Tuning a minibinder against a Rhodoferax PEP-CTERM protein

Our target was a PEP-CTERM sorting domain-containing protein from an unclassified Rhodoferax, and the sequence we used may be just one domain of it. The site was formed mostly by loops, with some helix and strand alongside. Every structure and every effect on binding that follows was computed, not measured.

The target sequence: MAIALLININIDPSKANEMKMSLTQSFKRAAVAVSLGVGLTVSAHAGLVGVKTIEISNALNLWLQVAEVQAFNMSAVNVALATQGASAFAPDSWSASSQAPKAIDGNTSGIFGVSMYHSLNTSASALLTITLASIQELDSFQIYGRTDCCSTRDIYDVVFKDAQGVMLYSANDLNATGSLHMASLSLPNTQTVPEPASIALLGLGLLGVAGLRRRKN

The 68-residue starting binder: SVAEILKKQVEAFLANKGSMSDEQKRKVIKALMTAIVAAKLALKGKNSEEQKQLTSLLKELAKIEQSL

The binder met the site with its second and third helices and a loop between them. Each mutant carried one swap and was compared with the parent sequence, meaning the best design up to that point.

We began with Q66I, in the third helix. The binder's Gln66 lay against the target's Trp94 and hydrogen-bonded to its Arg153. After this swap, the binder showed a predicted loss in affinity relative to the parent sequence. No reliable pose emerged, so there were no new contacts to read. Isoleucine cannot hydrogen-bond through its side chain, which may have mattered beside an arginine.

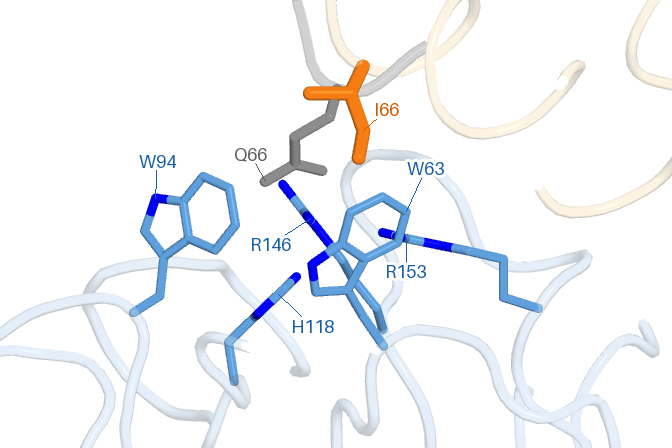
Q66I near the target's Trp94 and Arg153, with the old side chain in gray, the new one in orange and target residues in blue. These views use one predicted model apiece and draw its polar contacts as dashes; the text follows the consensus of the predictions, so the two can differ.

Q66A cut the same glutamine, the partner of the target's Trp94 and Arg153, down to a methyl group. This form of the binder was predicted to grip the target less tightly, and its placement was again uncertain. Alanine is comfortable in helices, so the likelier problem was lost reach and polarity.

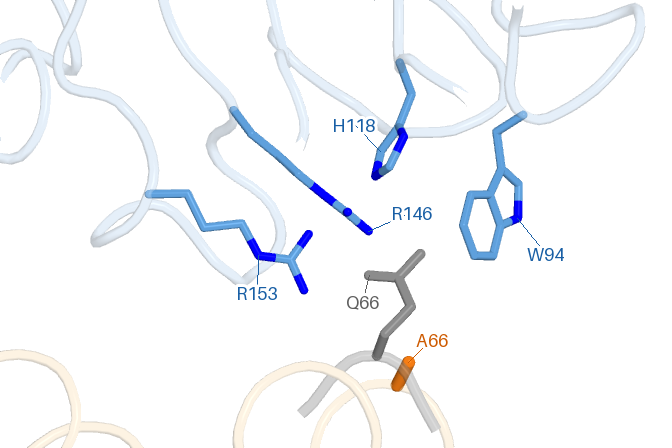
Q66A with the target's Trp94, His118 and Arg153.

Q66T offered those same target residues a hydroxyl in place of the amide. It yielded a binder expected to hold on less firmly than the parent sequence. This mutant had no dependable pose either. Threonine is polar but short, which suggested that polarity needed length to be useful here. Gln66 stayed.

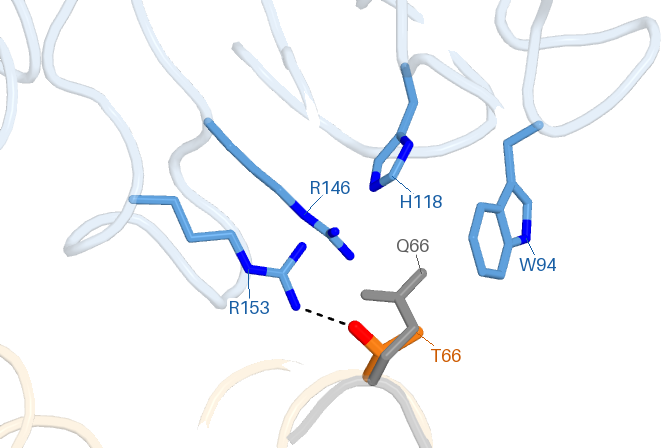
Q66T beside the target's Trp94, His118 and Arg153.

In the second helix, T34N replaced a threonine that only grazed the target's Thr152. Per the model, binding moved downward. The mutant could not be placed with confidence, and so faint an original contact did not explain the loss. We kept the threonine.

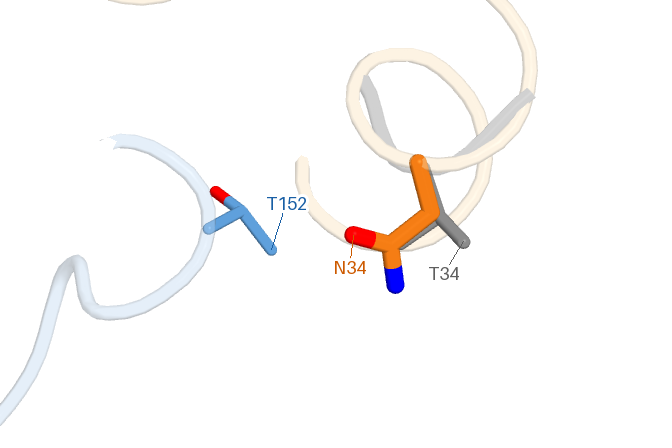
T34N near the target's Thr152, with the mutant laid onto the earlier design's pose.

Back in the third helix, K59L replaced a lysine that rested on the target's Asn61. Here the binder ended up with far better predicted binding. The new leucine packed against the target's Leu62 and Thr122. Elsewhere, the binder's Met33 reached the target's Thr152 and its Gln66 reached the target's Trp63, while a backbone hydrogen bond from the binder's Ala62 to the target's Arg153 disappeared. A compact, nonpolar side chain probably suited this patch better than a flexible, charged one. This mutant became the parent sequence.

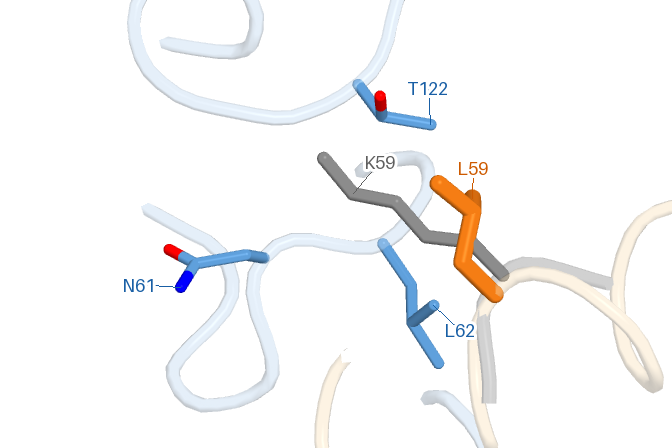
K59L with the target's Asn61, Leu62 and Thr122.

Next door, L58S changed a leucine that now leaned on the target's Leu60. This mutant's engagement with the target likely remained steady, by the calculation. The serine touched both Leu60 and Leu62 of the target. The binder's Val37 left Leu60, but its Lys40 picked up the target's Ala59 and a salt bridge to Asp173, and its Leu41 met the target's Asn175. Those adjustments may have offset the smaller side chain. With no clear gain, Leu58 stayed.

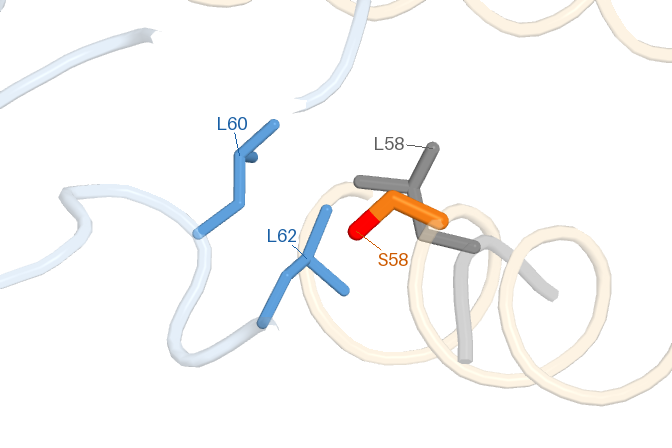
L58S alongside the target's Leu60 and Leu62.

A62V enlarged the binder's Ala62, which sat against the target's Leu62. After this swap, the binder showed a large loss in computed affinity. There was no trustworthy pose to inspect. Valine branches close to the backbone, so it may have crowded a spot where the helix ran near the target, and it also favors helices less than alanine does.

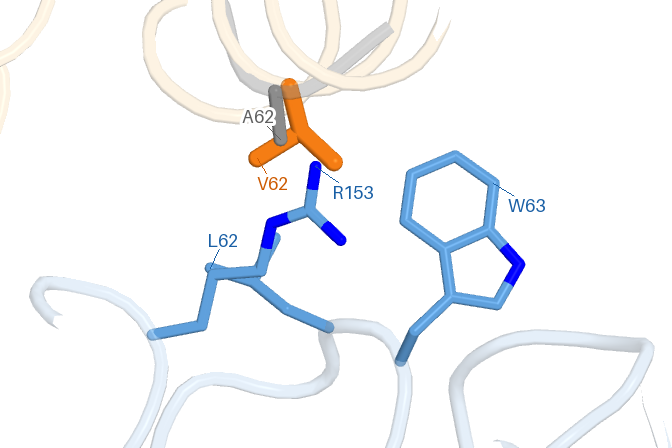
A62V near the target's Leu62, Trp63 and Arg153, with the mutant laid onto the earlier design's pose.

Q66D brought us back to the binder's Gln66, which by now packed on the target's Trp63 and Trp94 and hydrogen-bonded to His118 and Arg153. The Q66D form was modelled as gripping the target far less tightly. Aspartate made a salt bridge with Arg153 but gave up the tryptophans and the histidine, and the binder's Met33 left the target's Thr152. Gains elsewhere, including a salt bridge from the binder's Lys44 to the target's Asp157, did not make up for it. Complementary charge was apparently a poor substitute for a side chain long enough to reach all those partners.

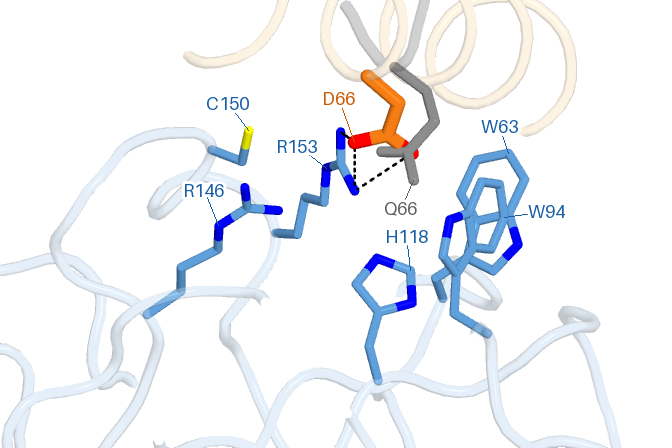
Q66D among the target's Trp63, Trp94, His118 and Arg153.

K30D reversed the charge of a second-helix lysine that just brushed the target's Thr152. It yielded a binder predicted to grip less firmly than the parent sequence. The aspartate brushed Thr152 just as lightly, so the contacts offered no explanation. Longer-range electrostatics or aspartate's weak preference for helices might have contributed.

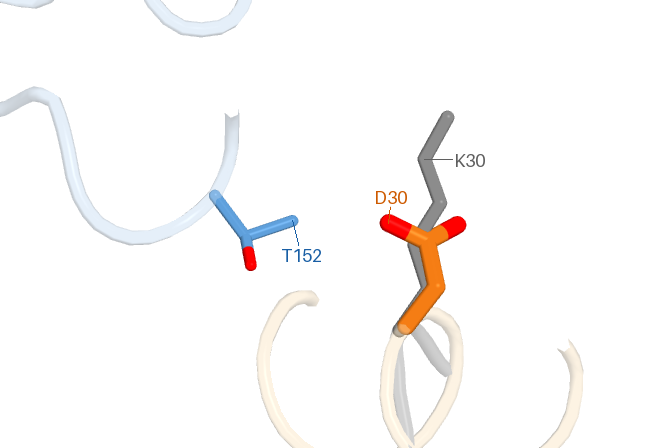
K30D near the target's Thr152.

L58F put an aromatic ring where the binder's Leu58 met the target's Leu60. Per the model, binding moved sharply downward. The phenylalanine lay against the target's Leu62 and Arg153, and the whole pose shifted. The binder's second helix and loop found new contacts, but its Leu59 lost the target's Leu62, its Glu65 lost a salt bridge to Arg153, and its Gln66 lost Trp63. The ring seemed to fit only at the expense of the rest of the third helix.

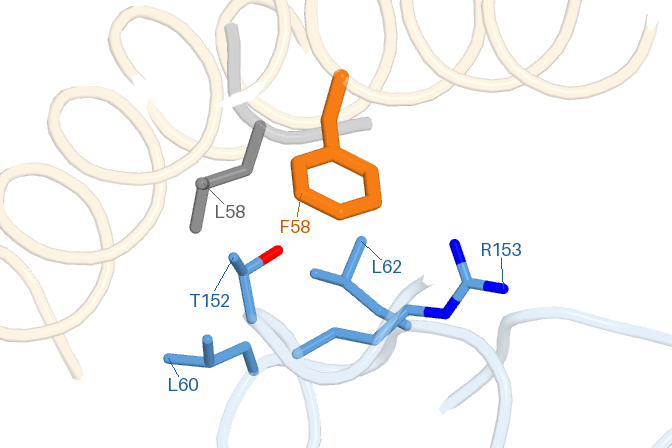
L58F with the target's Leu60, Leu62 and Arg153.

K40A trimmed a second-helix lysine that packed on the target's Leu60. The binder ended up, in the prediction, binding about as well as before. Alanine hardly reached Leu60, and the binder's Met33 lost the target's Thr152. However, the binder's Val37 and Leu41 gained the target's Ile155, and its Ala62 gained Trp63. The lysine's contribution was probably modest or easily replaced, and the parent sequence stood.

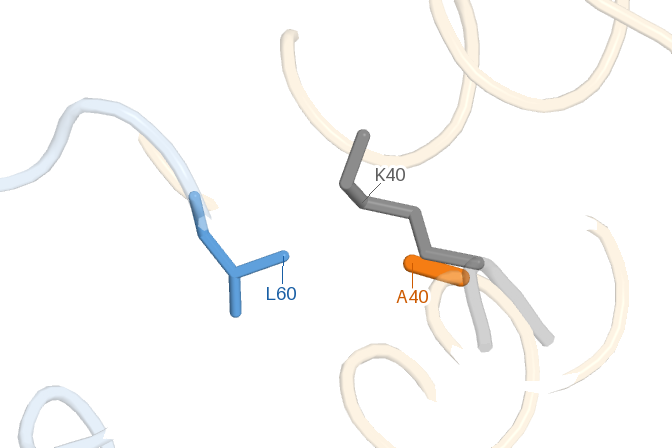
K40A beside the target's Leu60.

S56A changed a third-helix serine that had no lasting contact with the target. Modelled engagement likely held steady. The alanine found no regular partner either, and although the binder's Met33 again slipped off the target's Thr152, that seemed to cost little. This was consistent with a mild change outside the interface, and it was not carried forward.

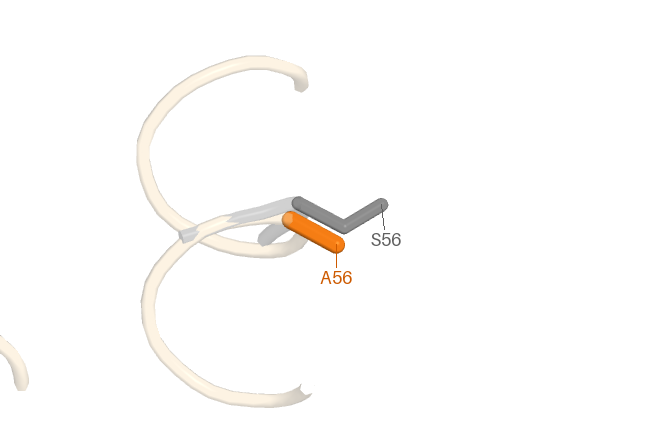
S56A, with no target residue close enough to be drawn.

L58M exchanged the leucine resting on the target's Leu60 for an unbranched hydrophobic chain. After this swap, predicted affinity fell far below that of the parent sequence. No convincing pose was found. Since serine had been tolerated here while phenylalanine and methionine had not, the position may have had little room for anything reaching farther than leucine.

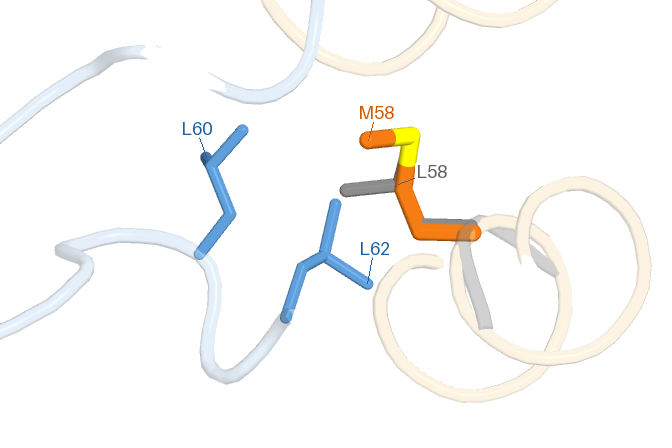
L58M near the target's Leu60 and Leu62, with the mutant laid onto the earlier design's pose.

E65Q neutralized the binder's Glu65, which packed on the target's Cys150 and formed a salt bridge with Arg153. This form was expected to grip the target less tightly. Glutamine kept the Cys150 contact but made only a hydrogen bond to Arg153. The binder's Leu58 took over the target's Leu62 from Leu59, and its Met33 lost the target's Thr152. Because the two side chains are so alike in shape, the missing negative charge was the likely cause.

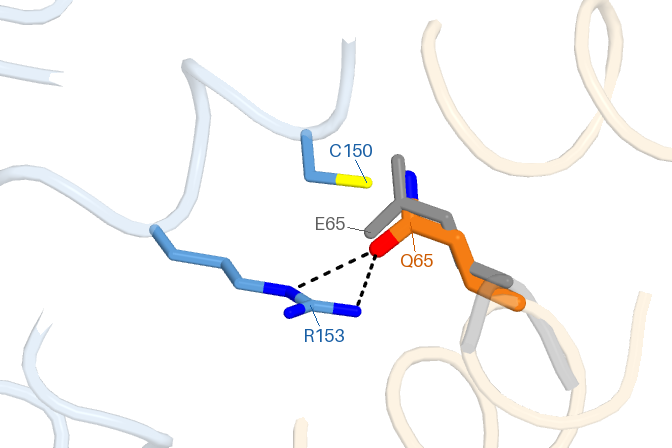
E65Q with the target's Cys150 and Arg153.

In the second helix, L41Y replaced a leucine that lay against the target's Asp173. It yielded a binder predicted to grip more firmly than the parent sequence. The pose shifted, with the tyrosine packing on the target's Ile155 and Asp173 and hydrogen-bonding to the aspartate. The binder's Ala62 also gained the target's Trp63. Tyrosine plausibly suited this mixed surface, offering a ring to the isoleucine and a hydroxyl to the carboxylate. This mutant, carrying both Leu59 and Tyr41, became the parent sequence.

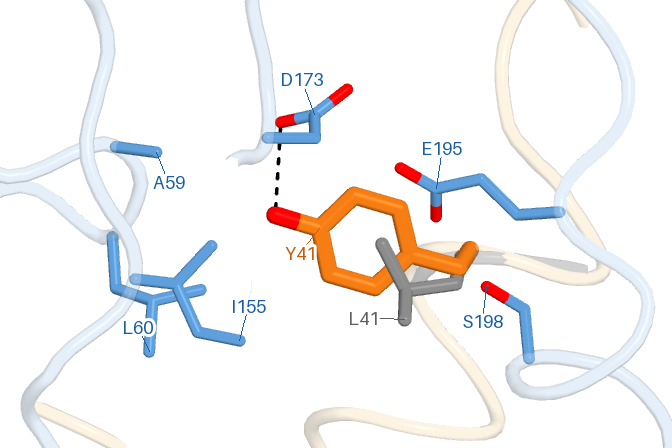
L41Y with the target's Ile155 and Asp173, with the old binder laid onto the new pose.

Y41H then put a smaller ring in place of the tyrosine that touched the target's Ile155 and Asp173. Per the model, binding went down. The pose moved, and the histidine held no consistent contact with the target. Though aromatic and able to hydrogen-bond, it was probably too short and too polar to do the tyrosine's job.

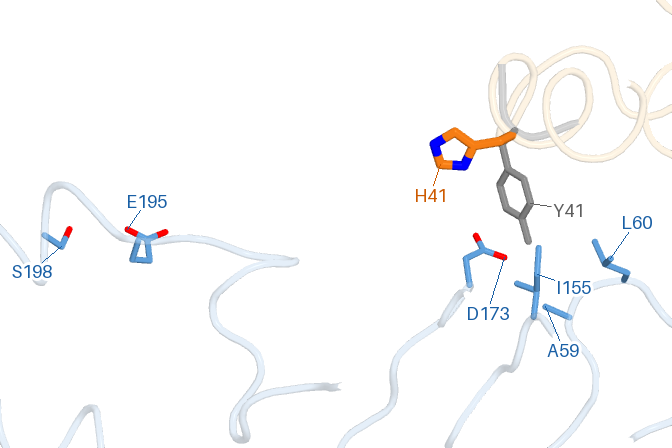
Y41H near the target's Ile155 and Asp173.

Q66D was also tried in the Tyr41 background, where the binder's Gln66 still touched the target's Trp63, Trp94, His118 and Arg153. The binder ended up with much worse predicted binding. The pose shifted, aspartate was left with only a salt bridge to Arg153, and the binder's Ala62 regained its backbone hydrogen bond to that arginine. Seeing the same loss in two backgrounds strengthened the case for glutamine's length and neutral amide.

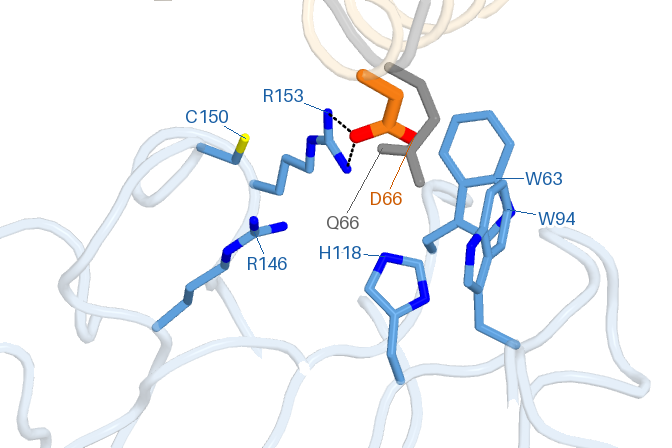
Q66D in the Tyr41 background, with the target's Trp63, Trp94, His118 and Arg153.

The best design overall therefore carried K59L and L41Y. It was predicted to bind far better than the starting binder, and its interface was modelled with confidence.

The final sequence: SVAEILKKQVEAFLANKGSMSDEQKRKVIKALMTAIVAAKYALKGKNSEEQKQLTSLLLELAKIEQSL

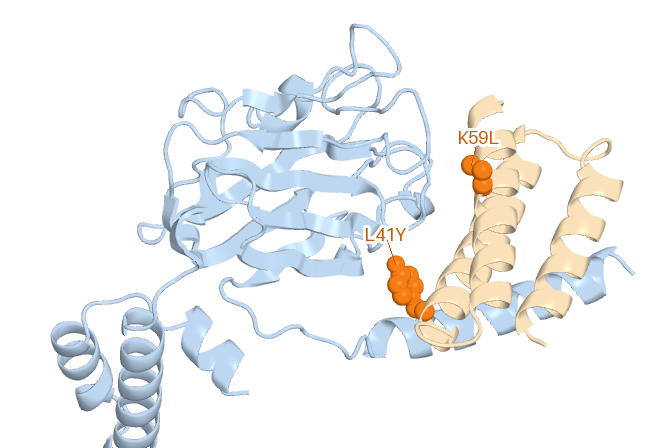
The whole final complex, with the target in pale blue, the binder in pale orange and the side chains that differ from the start as orange spheres.

So what did this target want? On the binder's third helix, the predictions favored a hydrophobic leucine at 59 against the target's Leu62 and Thr122, and a small alanine at 62 against its Trp63. They favored a negatively charged glutamate at 65 for the target's Arg153, and glutamine at 66 to span its Trp63, Trp94, His118 and Arg153. On the second helix, they favored tyrosine at 41 to bridge the target's Ile155 and Asp173. The binder's Lys44 also paired with Asp173, its Val37 packed on the target's Leu60 and its Met33 on Thr152, though these three were never varied.

The predictions tolerated alanine at binder positions 40 and 56, and serine at 58. They argued against phenylalanine or methionine at 58, valine at 62, histidine at 41, removing the charge at 65, and shorter side chains at 66, even an acidic one. Even at the rim, they favored keeping the binder's Lys30 and Thr34 over aspartate and asparagine.